The target was an SMP-30/Gluconolactonase/LRE-like region domain-containing protein from leotiomyceta: MCDMFFKYSVLRVAGVVLLLQCSFASSTPAVRPTVSGSVTLTEILQIPNVANAENLAVRHNGEILVTSTKTTSLFQISPSKDKAPIQVAQIPDAIGLLGIAELEQDVFYVVASSNLTGKATALGANSVWKVDMRRFCTPASGAIARPAQVSLVATILDAELPNGMCRMALNDTSNLLIADSAAGTVIRLDVNTAAYEIVIRDPTMANLPTGFIQVAVDGIHVHGSDLFYTSLNQGLFAKIPISLTTGVATGPAEVIVNEIFGDDFVLSKDGKRAWIAMNGQNALVEVDIPGKAARVIANSTFLSQDSSVAFGRTNLDRNSLYISGAGIFDNNSTVSASVVRADLPCGDAGL

Our starting design was a 91-residue minibinder: GKVTIYDLFDATEDDDFDRDELLDLIDDLFDNLLKKDLLKDHKEFLREQQKELKEMVKNGATAGQLRVFMDDLKDDIFDIAKENQRRRRRR

Computed backbone of the complex, before any changes:
Amino acid sequence: MCDMFFKYSVLRVAGVVLLLQCSFASSTPAVRPTVSGSVTLTEILQIPNVANAENLAVRHNGEILVTSTKTTSLFQISPSKDKAPIQVAQIPDAIGLLGIAELEQDVFYVVASSNLTGKATALGANSVWKVDMRRFCTPASGAIARPAQVSLVATILDAELPNGMCRMALNDTSNLLIADSAAGTVIRLDVNTAAYEIVIRDPTMANLPTGFIQVAVDGIHVHGSDLFYTSLNQGLFAKIPISLTTGVATGPAEVIVNEIFGDDFVLSKDGKRAWIAMNGQNALVEVDIPGKAARVIANSTFLSQDSSVAFGRTNLDRNSLYISGAGIFDNNSTVSASVVRADLPCGDAGL
Amino acid sequence: GKVTIYDLFDATEDDDFDRDELLDLIDDLFDNLLKKDLLKDHKEFLREQQKELKEMVKNGATAGQLRVFMDDLKDDIFDIAKENQRRRRRR
């Protein structure tokens, strides 16, 4: 049986593919694609014996935390590729992990589920767990000297498929927003009290019976006082204004672009661009938010089942995106969770 | 819930998969796809893809070979659904 860690592919083909795929199909409405410079894809690594990577968060030191719907192990990987993946935490009493968010430096929260079929789950199937990395330590040898601290925050009894998760407001250390992809709602959770409630029920977030996939609001992220989201069932990338104290909608949703069957995404620091993982189409899409235009900037087997996107946090990778998925890097086609880096043209991150 | 293409990826995580179970999952997947309104104009394509995928399984295709085919199929059915969802909105 082949060991995927020994099969690092040359990624120059992915860069060529990106350049050739700068436009959407000719039947797209009159919105013109925005074209920026080329994007190079680099395989960072695969996590052996884990079938997919679902979501990711970058630590302040540049290491990447990775969730999977196929295990309750939380992994850390190094973008420098000089360290093997390590299990930093294990969440009990679940099947897999979905969204991950940071509320304080090196304090993370993960969604855990005991049923990941994309339908309503049994009561008590969904929970949020705290993973405190502040004392986590791996000396140069790579052995874990001090593990992450793991504790239950809340069981979300009313959630059907809690999925994407984000901080509710800049500098908020207490409140998370959680997309429920089956119910088509957004939940606010206070991590200190374990209190939660549904704060948004918008028609753009719902599963329509005529929709292709019964997974609706998926990725969510706040910028300013707007909640941005993908709604996979309806093929939308949209935003809705919210109260930064309650998380409730304060005005109507605005569809930014449609025909985006998107999973998770990341926003530029200035909130004018987004990069969306197109899980079904093995693609990375860049959105010009004020221009309401989208373009494919990468389409590659490296991005097979891509699911989440985040910026690097070191001086070396601050203009690079890390993309979770189940990439296919050679003809062996081994099933394994992957992280791929996309290098944006200089200045594209809005940094 | 109903079988999706992602269930086929799950079933082929390694070469030790059960081929008879996979053939049943393929039939269930395509039964669901053939009922999707967004795919109604592509039934001949879907039936041809089902036949080819089942023949690959019966002829001993590896998990890796099956994943490449299923990845292309996934991309195609999402492209079809996207185009037809756009047409529906223009009505």
């Amino acid at each position: 049986m082949c060991d995927m860690f020994f099969k690092y592919s040359v990624l120059r083909v992915a860069g060529v593919v990106l350049l050739l795929q700068c436009s959407f199909a000719s039947s797209t409405p009159a919105v013109r694609p925005t074209v920026s410079g080329s994007v190079t894809l680099t395989e960072i690594l695969q996590i052996p014996n884990v079938a997919n990577a679902e979501n990711l968060a970058v630590r302040h030191n540049g290491e990447i935390l990775v969730t999977s719907t196929k295990t309750t192990s939380l992994f850390q990987i190094s973008p420098s590729k000089d360290k093997a993946p390590i299990q930093v935490a294990q969440i009990p009493d679940a099947i897999g992990l979905l969204g991950i968010a940071e509320l304080e430096q090196d304090v993370f929260y993960v969604v855990a589920s005991s049923n990941l079929t994309g339908k309503a789950t049994a009561l008590g199937a969904n929970s949020v767990w705290k993973v405190d990395m502040r004392r986590f330590c791996t000396p140069a040898s790579g052995a874990i000297a001090r593990p992450a601290q793991v504790s239950l925050v809340a069981t979300i009894l009313d959630a059907e498929l809690p999925n994407g998760m984000c901080r509710m407001a800049l500098n908020d250390t207490s409140n998370l927003l959680i997309a429920d992809s089956a119910a088509g709602t957004v939940i606010r959770l206070d991590v200190n009290t374990a209190a939660y409630e549904i704060v948004i029920r918008d028609p753009t977030m719902a599963n329509l019976p005529t929709g292709f996939i019964q997974v609706a609001v998926d990725g969510i992220h706040v910028h300013g006082s707007d909640l941005f989201y993908t709604s996979l069932n309806q093929g939308l990338f949209a935003k809705i204004p919210i109260s930064l104290t309650t998380g409730v909608a304060t005005g109507p949703a605005e569809v930014i672009v449609n025909e985006i069957f998107g999973d998770d995404f990341v926003l530029s620091k200035d909130g004018k661009r987004a990069w969306i993982a197109m899980n079904g189409q093995n693609a990375l899409v860049e959105v010009d938010i004020p221009g309401k235009a989208a373009r494919v900037i990468a389409n590659s087997t490296f991005l097979s089942q891509d699911s989440s996107v985040a910026f690097g946090r070191t001086n070396l990778d601050r203009n690079s995106l890390y993309i979770s998925g189940a990439g296919i890097f050679d003809n062996n086609s081994t099933v394994s969770a992957s992280v791929v880096r996309a290098d944006l043209p200089c200045g594209d991150a809005g940094l | 819930g109903k079988v999706t293409i992602y269930d086929l990826f799950d079933a082929t995580e390694d070469d030790d998969f059960d081929r008879d179970e996979l053939l049943d999952l393929i039939d269930d997947l395509f039964d669901n796809l053939l009922k999707k309104d967004l795919l109604k104009d592509h039934k001949e394509f879907l039936r041809e893809q089902q036949k080819e995928l089942k023949e690959m399984v019966k002829n001993g295709a590896t998990a890796g070979q099956l994943r490449v085919f299923m990845d292309d199929l996934k991309d195609d059915i999402f492209d079809i659904a996207k185009e037809n969802q756009r047409r529906r909105r223009r009505r």

The site consisted mostly of loops. The target offered aromatic rings at Phe212 and Phe261, a polar stretch from Asn279 to Asn282, and charges at Lys70 and Glu259. The binder met it with helices 1 and 4 and a loop.

Every structure and outcome you will see was computed, and none was measured. Each variant was built on, and compared with, the best design so far, which I'll call the template.

## Variant 1: D71Q/R86K

The binder's Asp71 hydrogen-bonded to the target's Asn282 and Ser304 and rested against Ile328, while its Arg86 formed a salt bridge with target Glu259. Owing to D71Q/R86K, the predicted complex weakened sharply. No reliable pose emerged, and either swap could have been responsible.

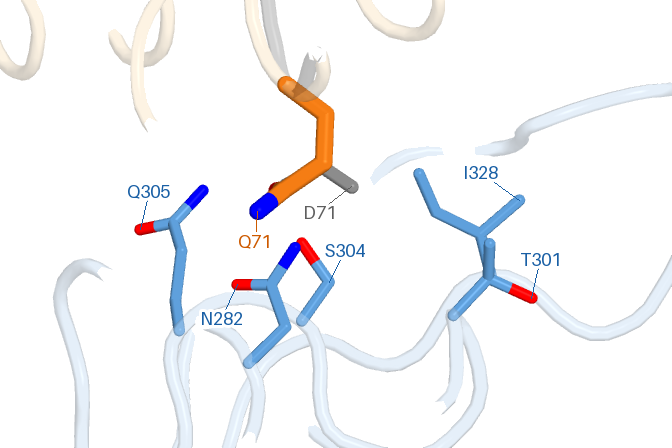
D71Q is overlaid on the template's pose, with the old side chain gray, the new one orange, and target Asn282, Ser304 and Ile328 blue. In every panel, a dashed line is a polar contact in that particular model; some don't hold up in repeat predictions, and the text doesn't count them.

## Variant 2: F9L/K36L

Binder Phe9 lay against target Gln305, and binder Lys36 hydrogen-bonded to the backbone of target Phe212. In silico, F9L/K36L lowered affinity greatly. The binder's placement became uncertain. Leucine offered neither an aromatic ring nor a side-chain hydrogen bond, and either loss may have mattered.

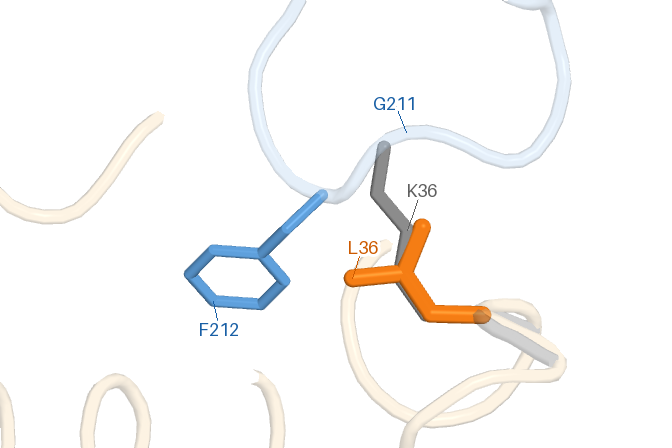
K36L is overlaid on the template's pose beside target Gly211 and Phe212.

## Variant 3: D10E/K74A

Binder Asp10 paired with target Lys70. Binder Lys74 hydrogen-bonded to the target's Asn282 and to its backbone at Asn279 and Gly280. Predicted affinity for D10E/K74A was severely compromised. With no dependable pose to inspect, I suspected the loss of the lysine's amine, although the longer acid at position 10 could not be excluded.

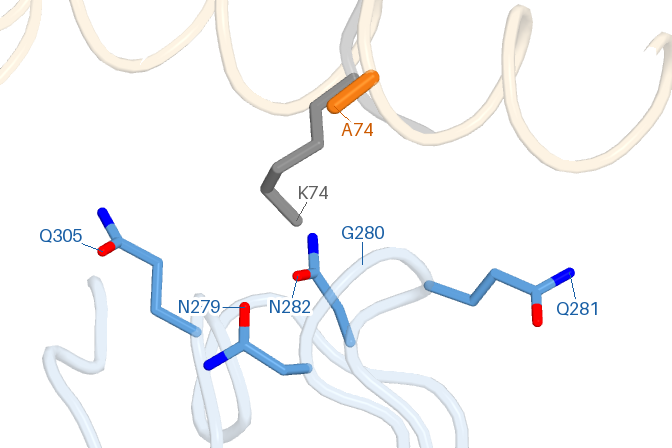
K74A appears on the template's pose with target Asn279, Gly280 and Asn282.

## Variant 4: R67E

The binder's Arg67 leaned on target Val335. Carrying R67E, the modelled complex appeared far less stable than the template. The new contacts could not be established, but this lone swap suggested that arginine's reach or positive charge mattered here.

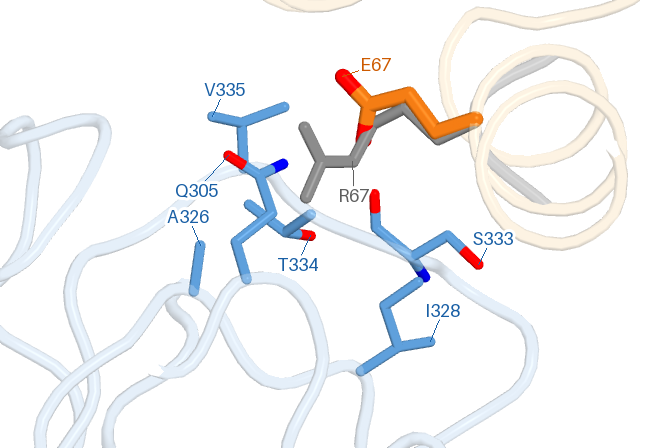
R67E is placed on the template's pose near target Ser333, Thr334 and Val335.

## Variant 5: D71R/K74R

The binder's Asp71 and Lys74 shared a hydrogen-bonding partner, target Asn282. After D71R/K74R, computed binding deteriorated badly, leaving no convincing arrangement. Two bulky arginines may have been too much for this closely spaced polar network.

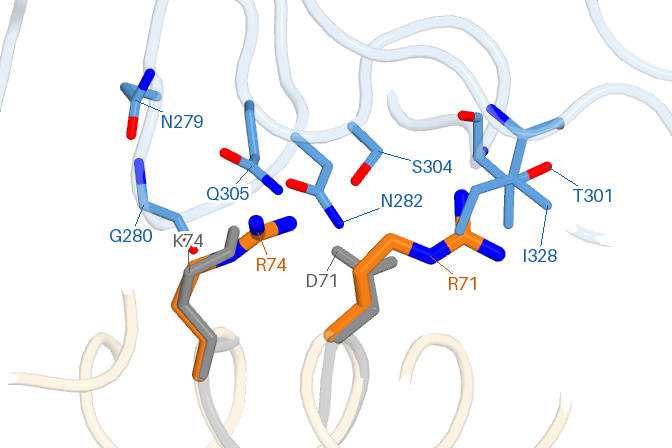
D71R/K74R is overlaid on the template's pose with target Asn279, Gly280, Asn282 and Ser304.

## Variant 6: E13V/D71L

Binder Glu13 touched target Ala51 and Val335, and binder Asp71, you'll recall, linked target Asn282 and Ser304. The predicted outcome of E13V/D71L was a strongly destabilized complex, with no trustworthy pose. Leucine could not supply aspartate's hydrogen bonds, though valine may have contributed too.

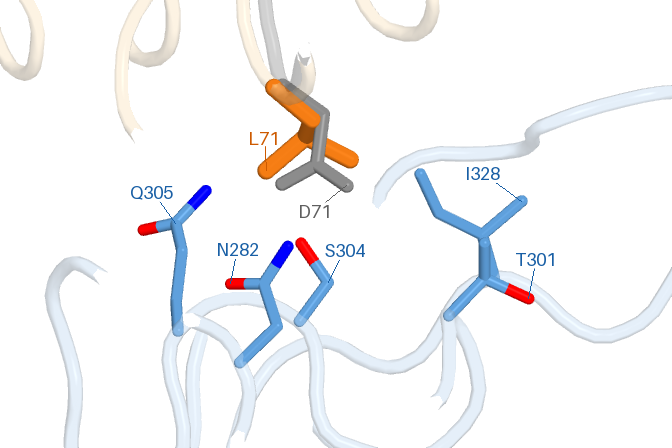
D71L appears on the template's pose among target Asn282, Ser304 and Ile328.

## Variant 7: E13D

Here binder Glu13, next to target Ala51 and Val335, was shortened by one carbon. With E13D, the modelled complex stayed about as stable as before. The pose shifted, and Asp13 only grazed those two residues, so that packing probably contributed little. The swap was not kept.

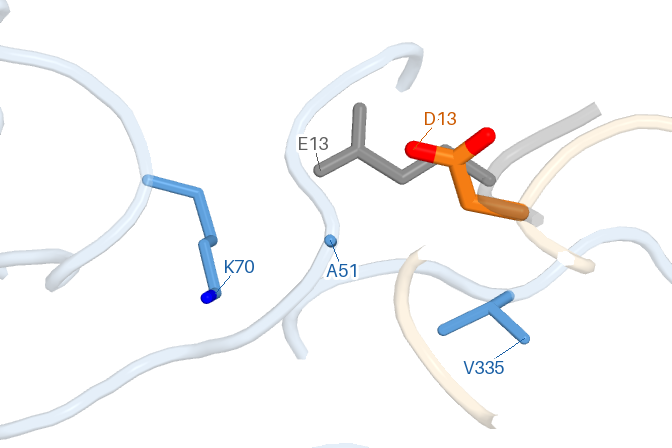
E13D is shown with target Ala51, Lys70 and Val335.

## Variant 8: G64E

Gly64, on the binder's helix 4, just brushed target Ser333. In silico, G64E cut affinity drastically, and the binder found no clear placement. Perhaps glycine's lack of a side chain had left room for the target's loop. A position can matter while touching almost nothing.

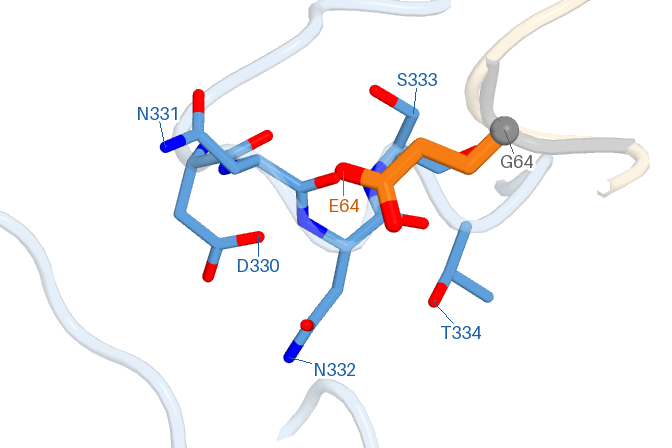
G64E is placed on the template's pose beside target residues Asp330 through Thr334.

## Variant 9: D71R

This time binder Asp71, the partner of target Asn282, Ser304 and Ile328, changed alone. Expected affinity for D71R was heavily compromised, and the pose was unreliable. Glutamine, leucine and arginine had all added bulk and removed the carboxylate, suggesting that a short hydrogen-bond acceptor suited this spot. Only arginine, however, was tested in isolation.

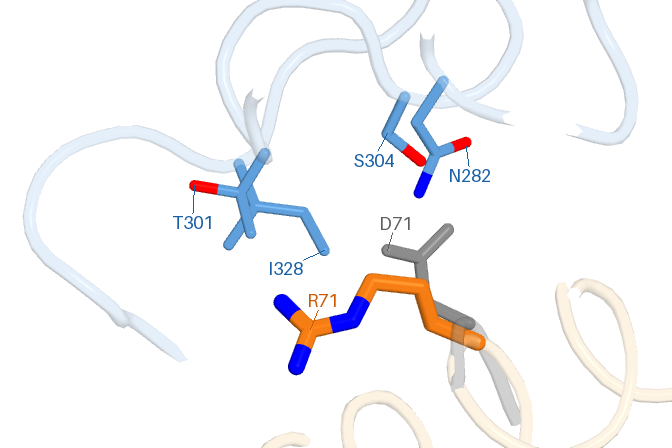
D71R is shown with target Asn282, Thr301, Ser304 and Ile328.

## Variant 10: Y6S/R67L

Binder Tyr6 hydrogen-bonded to target Asn279 and lay against it and Gln305, while binder Arg67 contacted target Val335. Carrying Y6S/R67L, the computed complex appeared much less stable than the template. No firm pose remained. Serine kept a hydroxyl but probably lacked tyrosine's reach, and losing Arg67 offered another explanation.

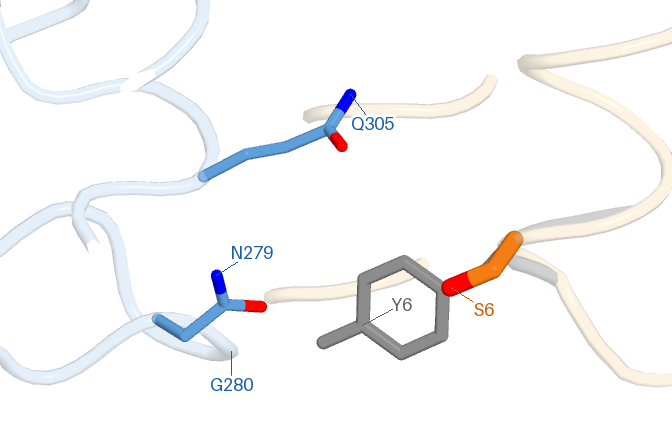
Y6S is overlaid on the template's pose near target Asn279, Gly280 and Gln305.

## Variant 11: R67I/R89K

Two binder arginines changed: Arg67, against target Val335, and Arg89, which hydrogen-bonded to the backbone of target Gln234. Predicted binding after R67I/R89K deteriorated steeply, and the new contacts were unresolved. Every replacement of Arg67 had now accompanied a large loss, hinting that its guanidinium group mattered, though R89K's share remained unknown.

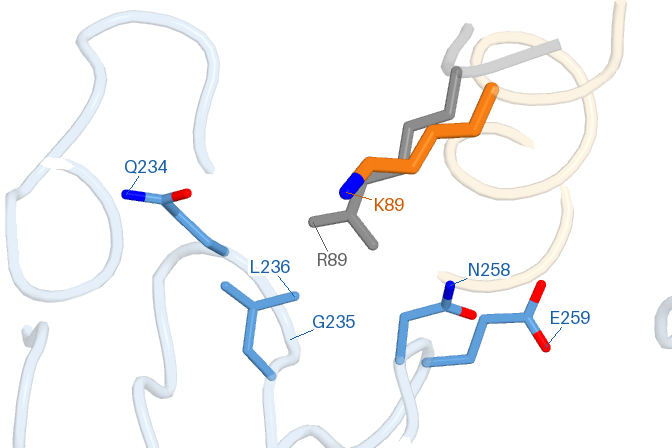
R89K appears on the template's pose with target Gln234, Asn258 and Glu259.

## Variant 12: D79N/K82E

On helix 4, binder Asp79 hydrogen-bonded to target Gln281, and binder Lys82 rested on target Glu259 and Phe261. The predicted outcome of D79N/K82E was a far more stable complex, and this variant became the template.

In a shifted pose, Asn79 retained the bond to Gln281, while Glu82 kept its predecessor's packing and added its own hydrogen bond to Gln281. Better engagement of that glutamine may have helped, but neither swap could take sole credit. Simple charge pairing did not explain the gain: an acid now sat beside target Glu259, which also lost its salt bridge to binder Arg86.

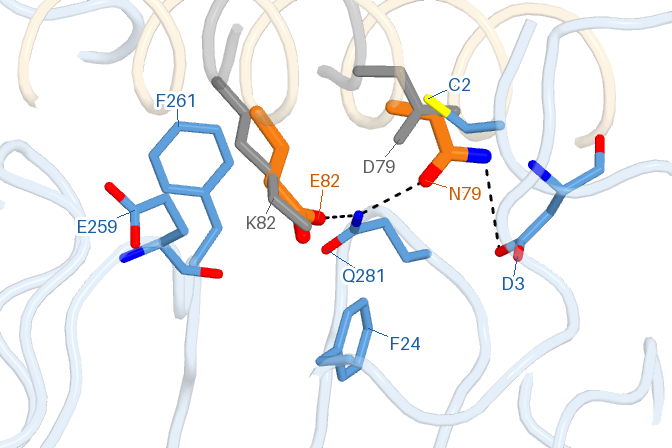
D79N/K82E is shown with target Glu259, Phe261 and Gln281.

## Variant 13: E13W/F69Q

In the new template, binder Glu13 touched target Ala51 and formed a salt bridge with target Lys70. Binder Phe69 skimmed target Arg12. With E13W/F69Q, the predicted complex held about as well as before, and the template stood.

The pose moved, Trp13 made only glancing contact with target Asn49 and Val335, and Gln69 had no consistent partner. Glu13's salt bridge therefore seemed dispensable, unless the two swaps offset each other.

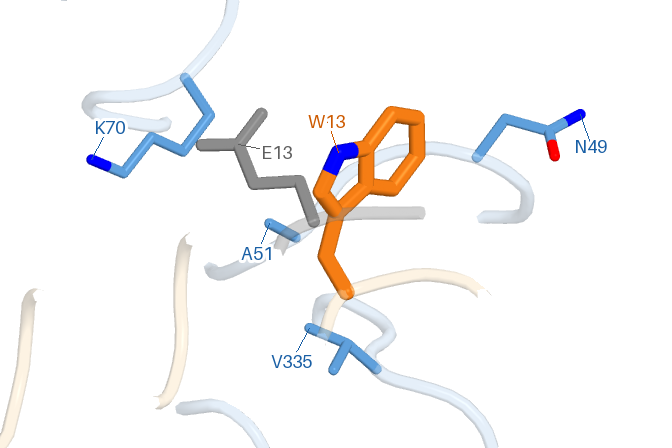
E13W is shown with target Asn49, Ala51, Lys70 and Val335.

## Variant 14: D75V

Binder Asp75, on helix 4, sat against target Gln281 without a hydrogen bond. In silico, D75V raised affinity, and the swap joined the template. As the pose adjusted, Val75 nestled against both Gln281 and Asn282 of the target. Valine probably covered this surface without the cost of stripping water from a charged group.

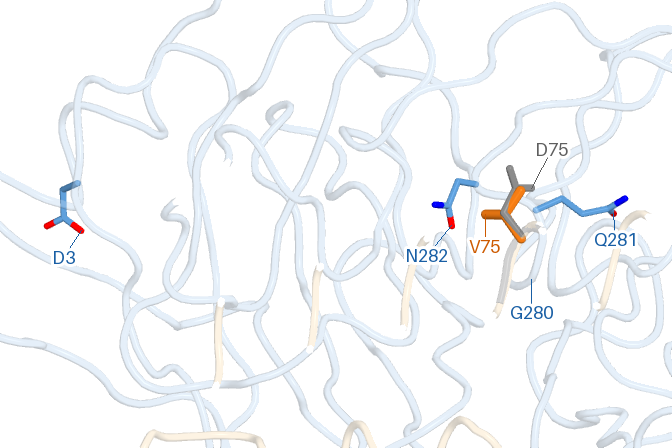
D75V is shown with target Gly280, Gln281 and Asn282.

## Variant 15: D41E/D76S

Neither the binder's Asp41, on helix 3, nor its Asp76, on helix 4, had lasting contact with the target. Computed binding after D41E/D76S improved, and both swaps were kept.

The new residues found no steady partners either, so direct contacts did not explain the result. The pose did shift around target Phe212. Binder Leu33, Lys36 and Ile80 came to lie against it, binder Leu39 and Phe78 left it, and Lys36 lost its hydrogen bond to that residue's backbone. This repacking may have helped.

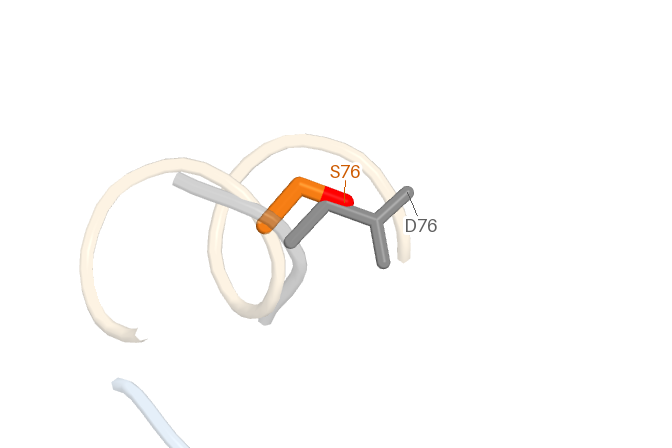
D76S is shown with no target residue close enough to draw.

## What the predictions favored

The best design overall carried D41E/D75V/D76S/D79N/K82E and was predicted to bind far better than the start, with a confidently modelled interface.

Its sequence was: GKVTIYDLFDATEDDDFDRDELLDLIDDLFDNLLKKDLLKEHKEFLREQQKELKEMVKNGATAGQLRVFMDDLKVSIFNIAEENQRRRRRR

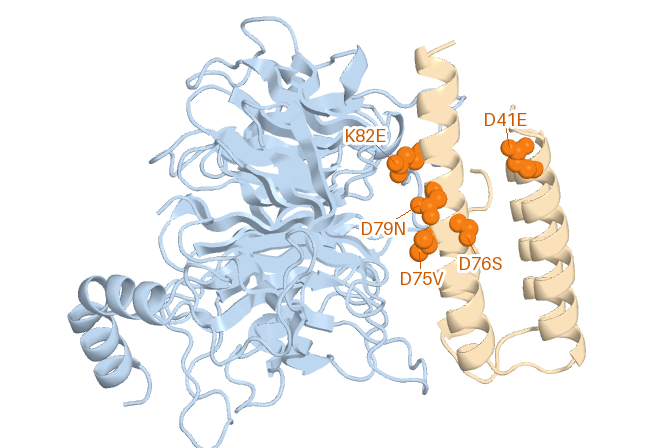
The whole final complex is shown with the target pale blue, the binder pale orange, and side chains that differ from the start as orange spheres.

So what did this target want? The predictions favored a binder whose helix 4 carried most of the interface. That meant a long, basic Arg67, which ended up hydrogen-bonded to the target's backbone at Ser333 and Thr334, and a short, acidic Asp71 facing target Asn282 and Ser304. The binder's Lys74 amine and Tyr6 phenol, both bonded to target Asn279, also looked worth keeping, though neither was changed alone.

Around target Gln281, the favored binder residues were a small hydrophobic Val75 and the hydrogen-bonding pair Asn79 and Glu82. Nonpolar binder side chains covered the target's rings, with Leu33, Ile77, Ile80 and Ala81 on Phe212 and Phe78 on Phe261, although these were never varied.

The changes to avoid in the binder, by these predictions, were a bulky or acidic residue at Gly64, charge reversal at Arg67 or Asp71, and probably any swap that removed those two side chains' polar ends.